A phenylalanine in a loop of the target, with a tryptophan beside it, gives this site its aromatic character. The target is a bacterial YHS domain-containing protein, and the binder is an 88-residue helical minibinder. Every structure and outcome here is a computed prediction, with no assay behind it.

The target sequence is MKALLISMLLFTSQLILANEPVSTSFWNNIAIGEHDSLGYYNEGLVASAPTPLGDKQFVVNWQGAQWRFASQASADKFAQDPRRYAPRYNGHCANALSLGEGLINTDGRVWEFFGDKLHLFYAERGRQRWLKGDWQSYQLEADKAWQVILNKI

The starting binder, our first reference, is SKEKMMMKKILKKKMKKVKEEIKELMAENDPNDENVKRMLEEGMAVLKLFYDLIKSGKATLEELRAMHKIVKRGRKMMMNQFPRRDLF

Folding the sequences together gives this model.
């Protein structure tokens, strides 16, 4: 009980500190389905492999969200340069942004690299649309939509 | 204590409305969709936990306000995403 109440107070105070939205659960501030954002950069990771989960022991708090990592080394690397390793749009669905549908949270299970940048998707349908279509055009539209959202906060 | 009593009433009313909204979304969506199931069940679990905490009588005003912020934020995100999930 006490640990949960402490976690709630931390969650709400971290929301005040956020400058950019981060894709989290609806009901907590844990980023990208507890996935280790650096784990996607492991050489040899393929779409059929298990997605890289983080651990509640290794945390960086950034932009009002709790980012989890598989090791302290990964957490430290993220902390030194979060924008380098965070997914585009702070983990929001790239496809939704490219379609003008706004911010849609993801859980980190559907991912892909486009132009050496990590992108997350709500569903496999969006990932396939980008793989089979003109992803550079879609990325441009998602970037524009993201910038509009950031300018309003 | 008057502020605390008022916050409890506000929070319980919001939680009841959100619970009804979650149940409607569960009824309107494919029960085999793991995203639907996981996210909506997580919401039900959080609401049950908060109800038990309120019932215990041990939550402070600050903790009640935190619960309210969590429920408001969660409802807003859920209602933005789940009704439209087929669009993305």
């Amino acid at each position: 009980m006490k640990a949960l109440l402490i976690s709630m107070l931390l969650f709400t105070s971290q929301l005040i500190l956020a400058n950019e939205p981060v894709s989290t659960s609806f009901w907590n501030n844990i980023a990208i389905g507890e996935h280790d954002s650096l784990g996607y950069y492991n050489e040899g990771l393929v779409a059929s492999a298990p997605t890289p989960l983080g651990d509640k022991q290794f945390v960086v708090n950034w932009q009002g969200a709790q980012w989890r990592f598989a090791s302290q080394a990964s957490a430290d690397k993220f902390a030194q340069d979060p924008r380098r390793y965070a997914p585009r749009y702070n983990g929001h669905c790239a496809n939704a942004l490219s379609l003008g549908e706004g911010l849609i949270n993801t859980d980190g299970r559907v991912w892909e690299f486009f132009g050496d940048k990590l992108h997350l998707f709500y569903a496999e349908r969006g990932r396939q649309r980008w793989l089979k279509g003109d992803w550079q055009s879609y990325q441009l539209e998602a970037d524009k939509a993201w910038q509009v959202i950031l300018n309003k906060i | 204590s008057k502020e605390k009593m008022m916050m409890k009433k506000i929070l319980k009313k919001k939680m009841k409305k959100v619970k009804e909204e979650i149940k409607e979304l569960m009824a309107e969506n494919d029960p085999n969709d793991e995203n639907v199931k996981r996210m909506l069940e997580e919401g039900m679990a959080v609401l049950k936990l908060f109800y038990d905490l309120i019932k215990s009588g041990k939550a402070t005003l600050e903790e009640l306000r935190a619960m309210h912020k969590i429920v408001k934020r969660g409802r807003k995100m859920m209602m933005n995403q789940f009704p439209r999930r087929d669009l993305f």

Begin with F88L, at the binder's tail, where F88 rests against target A96, E101, I104 and Y122. Is this design likely to gain or lose affinity? Likely neither, so the reference stands. Leucine loses E101 but keeps the others and adds backbone hydrogen bonds with target N95 and G126. A smaller hydrophobic side chain apparently suffices.

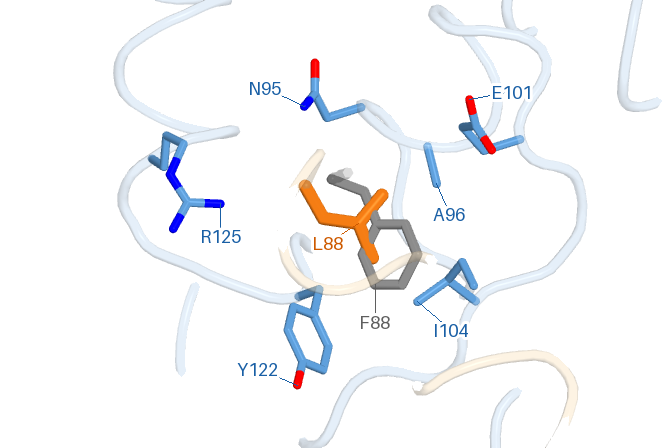
F88L near target A96, I104 and Y122, with the old side chain gray, the new one orange and target residues blue. Here and below, any dashes link polar atoms that lie close in one sampled model; the text follows the consensus of the predictions, so the two can differ.

Now combine E42F, E62N and A66G. In binder helix 2, E42 hydrogen-bonds to target S25 and N28 and touches W27, while in helix 3, E62 meets target L9 and A66 meets T12. Is this a gain or a loss? Seemingly a large loss, with no reliable pose predicted. Phenylalanine cannot make glutamate's hydrogen bonds, and glycine can loosen a helix, but the blame cannot be divided.

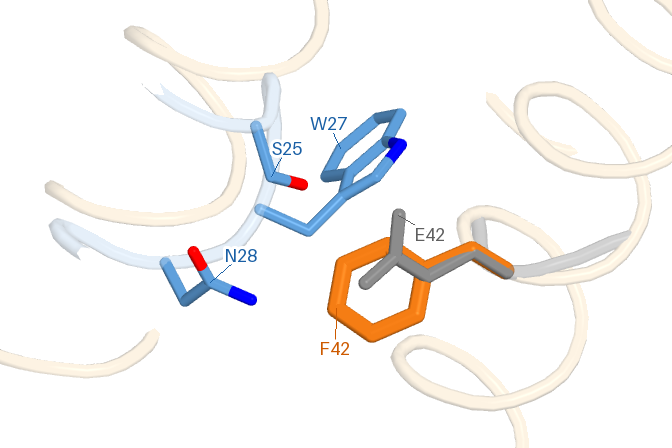
E42F laid onto the reference pose, near target S25, W27 and N28.

Binder G43, in helix 2, only grazes target W27. Is G43P an upgrade? No, it is a predicted downgrade. Proline sits against W27, but binder L49 and F50 lose target L4 and M8. Proline lacks the backbone NH a helix needs, so it probably distorts helix 2.

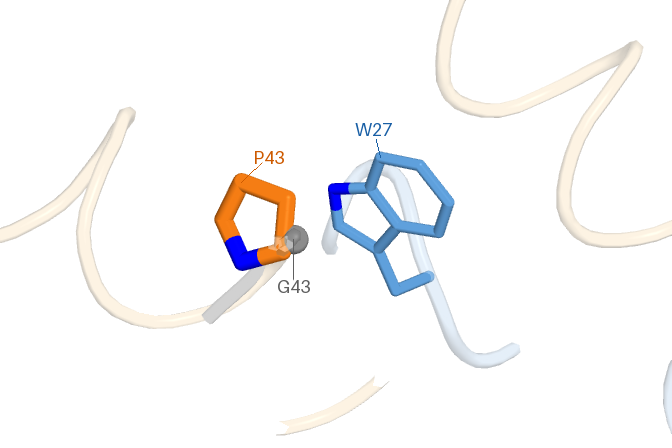
G43P beside target W27.

In the binder's tail, D86 hydrogen-bonds to target R125 through its backbone. Does D86W improve binding? No, predicted binding is on a par, and the swap is not kept. The bond survives, as it needs no particular side chain, and the new ring finds no partner.

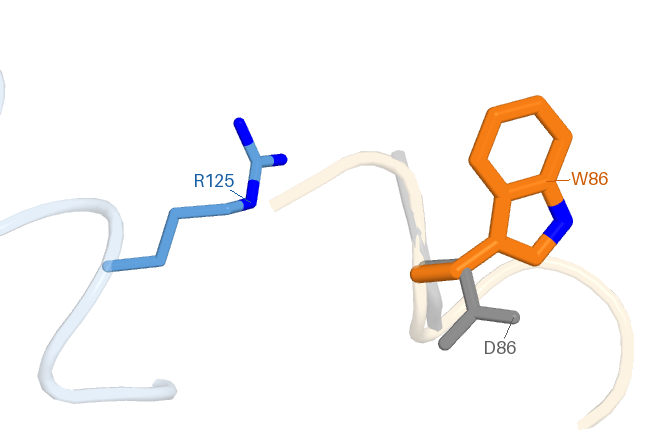
D86W beside target R125.

Suppose E42L, I70L and D86E enter together. Binder E42 bonds to target S25 and N28, I70 in helix 3 nestles among target M8, F11 and T12, and D86 holds R125 by its backbone. What happens to binding? It would probably weaken sharply, and no trustworthy pose emerges. The other swaps are chemically mild, so losing E42's polar group is a suspect, though unproven.

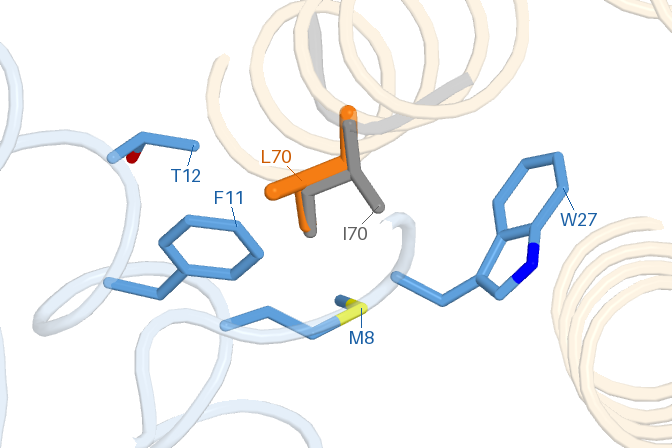
I70L laid onto the reference pose, near target M8, F11, T12 and W27.

Take I22L, D86L and F88Y. Binder I22, in helix 1, brushes target W27, D86 bonds to R125, and F88 lies against A96, E101, I104 and Y122. Is affinity likely to rise or fall? It probably holds, leaving the reference unchanged. L22 still brushes W27, while L86 takes up target Y122 and Y88 takes over the backbone bond to R125. The tail seems able to trade contacts at little cost.

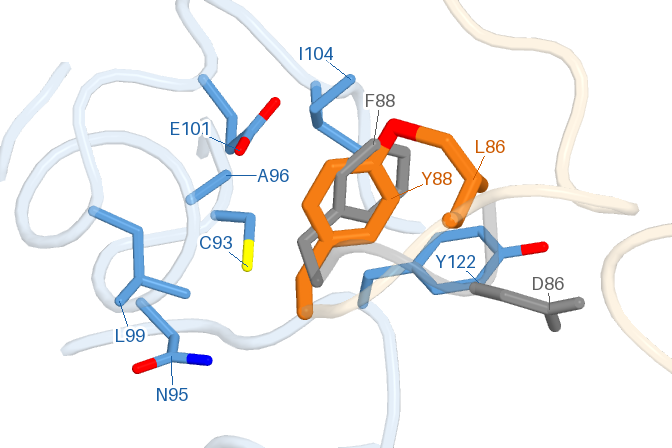
F88Y and D86L near target A96, E101, I104 and Y122.

E42R alone reverses the charge of the binder residue that bonds to target S25 and N28. Would you call it a gain or a loss? Seemingly a large loss in predicted binding. Arginine touches W27 but makes neither bond, and helix 2 loses contacts with target M1, L4 and M8. Glutamate's hydrogen-bond acceptors probably help seat this helix, a role that phenylalanine and leucine cannot fill either.

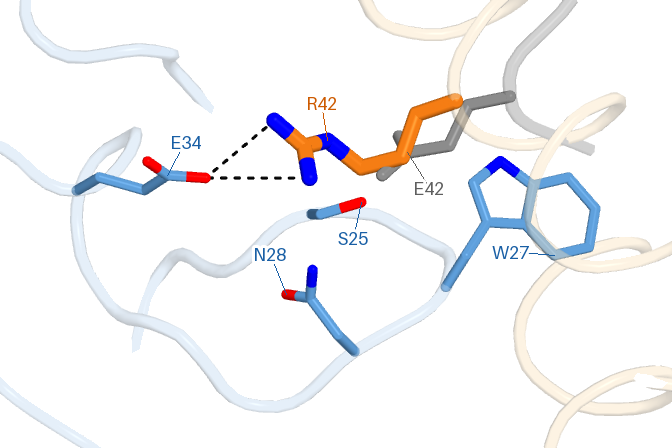
E42R near target S25, W27, N28 and E34.

Consider N35F, V46L and M77I. In binder helix 2, N35 touches target Y122 and V46 touches W27, while M77 in helix 3 touches F26. Is this an upgrade? Yes, a predicted one, and the design becomes the reference with all three swaps. L46 and I77 keep their predecessors' partners, while F35 spreads across target F26, N105, T106, D107 and Y122. The broad ring plausibly fills space that asparagine leaves open, although the credit belongs to the set.

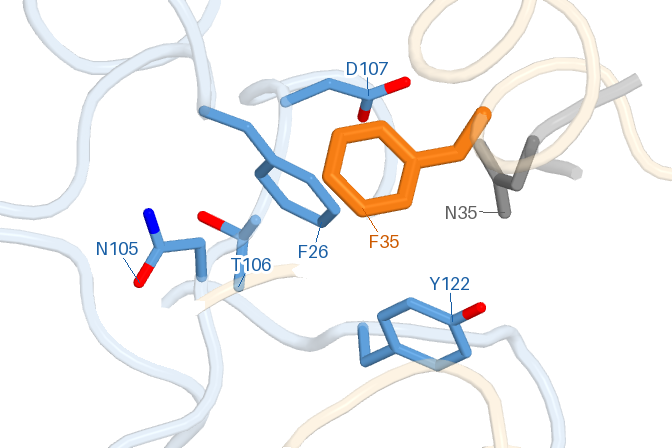
N35F near target F26, N105, T106, D107 and Y122.

Binder G74, in helix 3, lies just within reach of target F26 and W27. Does G74P improve on the reference? No, predicted binding declines steeply. Proline only skims F26, and despite some new contacts elsewhere, binder F35, L49 and F50 lose target F26, L4 and M8 respectively. A distorted helix may again be unsettling the wider interface.

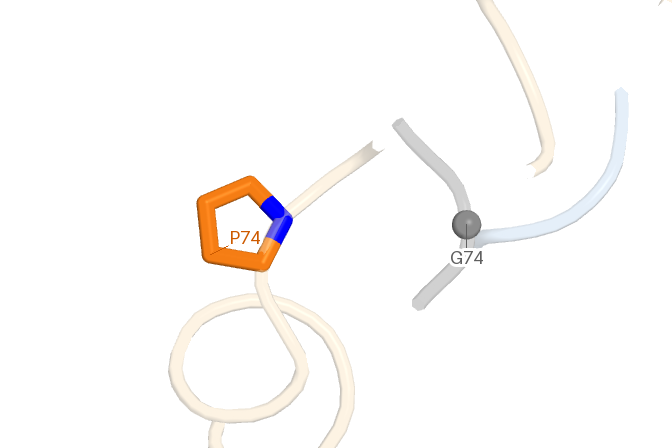
G74P, with the old binder laid onto the new pose.

Suppose F35R replaces the binder ring lying across target F26, Y122 and the stretch from N105 to D107. What becomes of binding? It would probably weaken. Arginine keeps D107 and Y122 and bonds to the Y122 backbone, but gives up F26, N105 and T106. Even with an aspartate nearby, this patch seems to prefer a flat hydrophobic face to a positive charge.

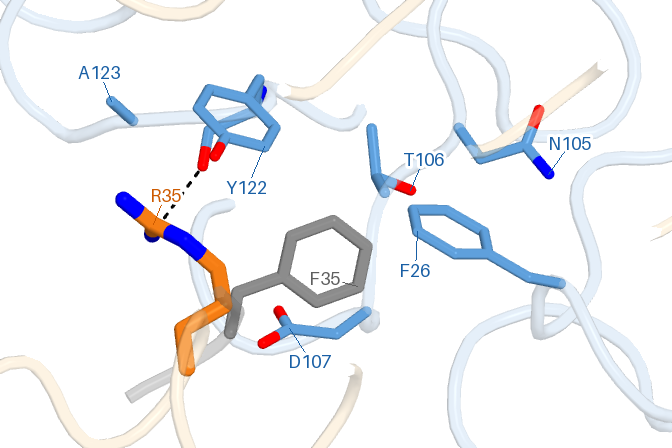
F35R near target F26, N105, T106, D107 and Y122.

Binder R73, in helix 3, leans on target F11 and L15 and hydrogen-bonds to T24 and the backbone of F26 and N28. Is R73K likely to gain or lose affinity? Likely neither, and the reference keeps arginine. Lysine drops those contacts and merely brushes target T24 and N29. The contacts do not explain why this costs so little.

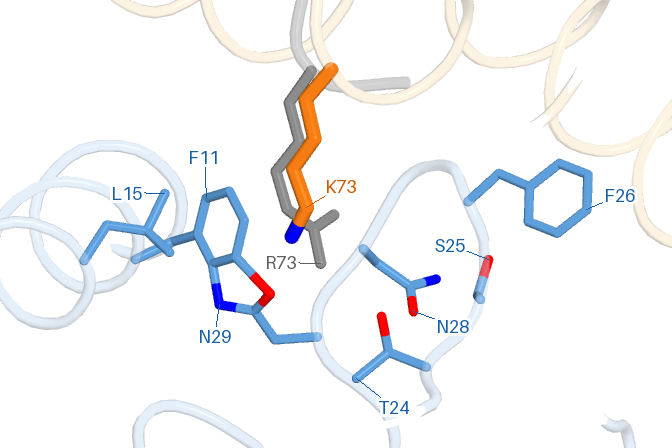
R73K near target F11, L15, T24, F26 and N28.

G43E puts an acidic side chain where the binder's glycine grazes target W27. Is that a gain or a loss? Seemingly a large loss, and the prediction settles on no dependable pose. Glutamate suits helices, so crowding or a buried charge is the likelier cause. Together with the proline result, this suggests little room at position 43.

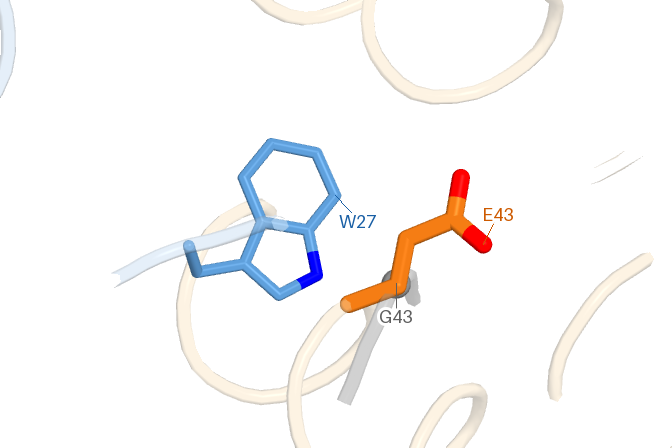
G43E beside target W27.

In binder helix 3, Q81 fits among target F26, I104, N105 and Y122 and bonds to the N105 backbone. Is Q81R an upgrade? No, it is a large predicted downgrade. Arginine keeps the bond and Y122 but loses the close fit with the others, and binder F35 loses target N105 and Y122. The longer, charged side chain probably disrupts a space shared with F35.

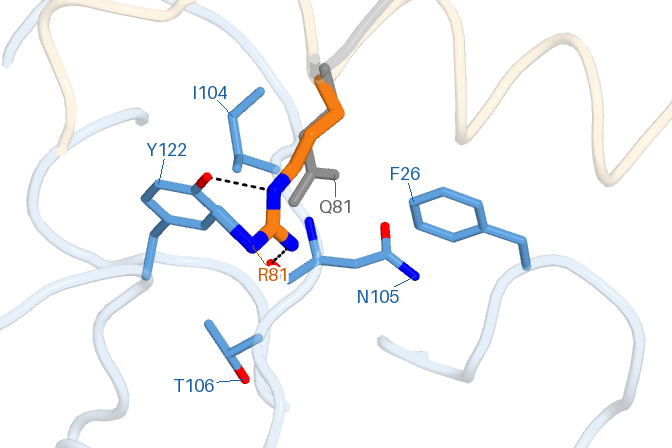
Q81R near target F26, I104, N105 and Y122.

Binder M39, in helix 2, rests on target S25 and F26 and bonds through its backbone to W27. Does M39E improve binding? Yes, predicted binding improves, and this becomes the reference. Glutamate keeps those contacts and adds hydrogen bonds to S25 and the F26 backbone, while binder R38 no longer sits close to the like-charged target R109. An acceptor of about methionine's length seems well matched to the loop's donors.

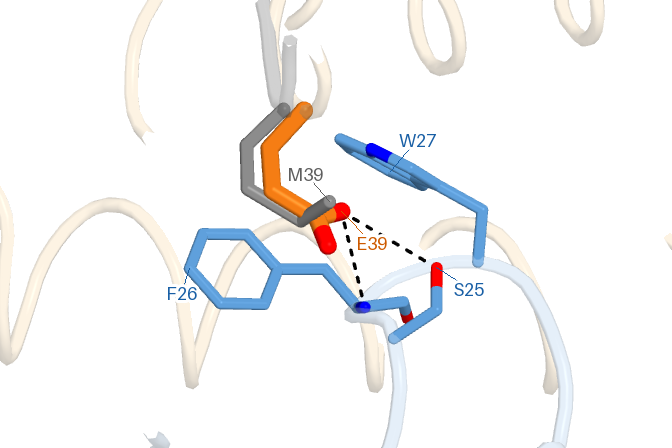
M39E beside target S25, F26 and W27.

Suppose E39Q, F50W and F88I are introduced. Binder E39 bonds to target S25 and F26, F50 in helix 2 touches M8, and F88 touches A96, I104 and Y122. What would binding do? It would probably weaken. Each new residue keeps those partners, but binder R38 loses its salt bridge to target E34 and again approaches R109. Removing the charge at 39 may contribute, though no swap is isolated.

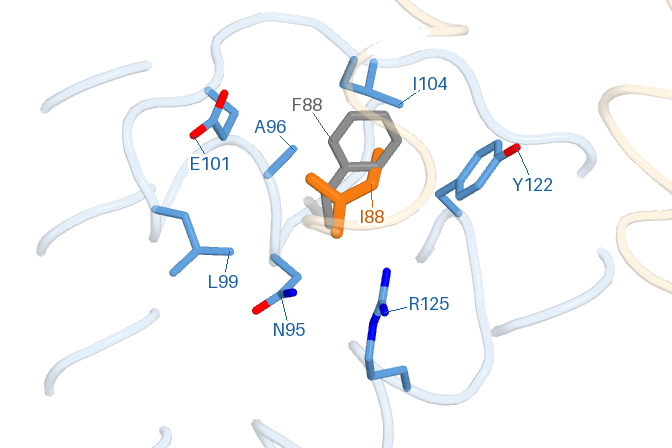
F88I near target N95, A96, E101, I104 and Y122.

Binder K58, in the loop between helices 2 and 3, touches target M1. Is K58A likely to gain or lose affinity? Affinity probably holds, and the swap is not carried forward. Alanine makes no lasting contact, suggesting that this touch at the edge adds little.

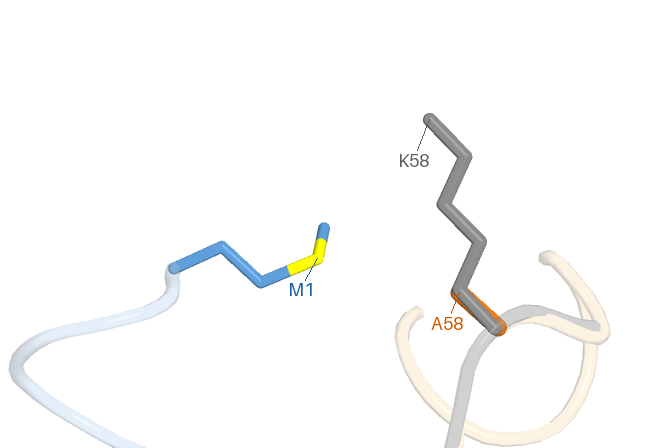
K58A near target M1.

Now try E39D, G43A and R73K. Binder E39 bonds to target S25 and F26, G43 grazes W27, and R73 links F11 and L15 with the loop around F26. Is this a gain or a loss? Seemingly a large loss, with a shifted predicted pose. D39 gives up the loop's hydrogen bonds for one to target Y122, A43 presses against W27, and K73 makes only glancing contact. R73K alone was tolerated earlier, so the shorter acid or the added methyl is more suspect, though the swaps may interact.

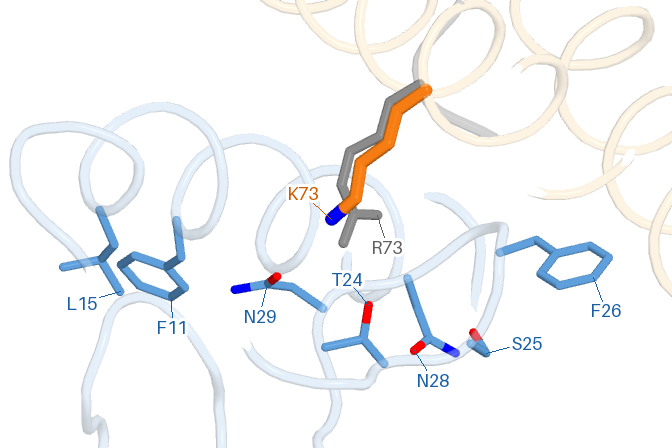
R73K near target F11, L15, T24, F26 and N28.

Take E39R, R73T and F82Y. Binder E39 and R73 both hydrogen-bond to the target's F26 loop, and F82, just past helix 3, touches F26 itself. Is this an upgrade? No, it is a large predicted downgrade. R39 forms a salt bridge with target E34 but loses the bonds to S25 and F26, T73 has no stable partner, and Y82 adds target Y122. Binder F35 also slips off F26, N105 and T106. Losing both sets of loop bonds plausibly outweighs the additions, but no single swap can be blamed.

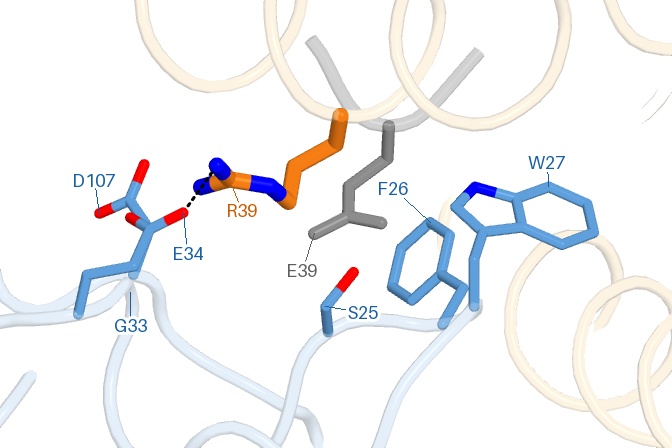
E39R near target S25, F26, W27 and E34.

The best design overall is the reference carrying N35F, M39E, V46L and M77I. It is predicted to bind far better than the start, with a confidently modelled interface.

Its sequence is SKEKMMMKKILKKKMKKVKEEIKELMAENDPNDEFVKRELEEGMALLKLFYDLIKSGKATLEELRAMHKIVKRGRKIMMNQFPRRDLF

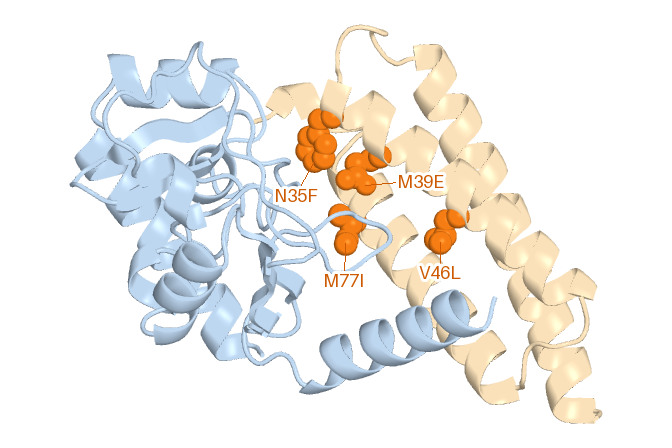
The final complex, with the target pale blue, the binder pale orange and the side chains that differ from the start as orange spheres.

For this target, the predictions favor a binder that surrounds F26 and W27 with hydrophobic side chains while satisfying the polar groups of their loop. That means an aromatic ring at binder position 35, glutamates at 39 and 42 facing target S25, and a neutral glutamine at 81 against target N105. Binder L46, I77, M78 and F82 complete the cover, and L49, F50, L53, M67 and I70 line the target's first helix, though none of these is tested alone. Binder positions 58, 86 and 88 appear more forgiving, and 73 accepts lysine. The predictions argue against arginine at 35, 42 or 81, against proline at 43 or 74, and for keeping glycine at 43, where target W27 seems to leave little room.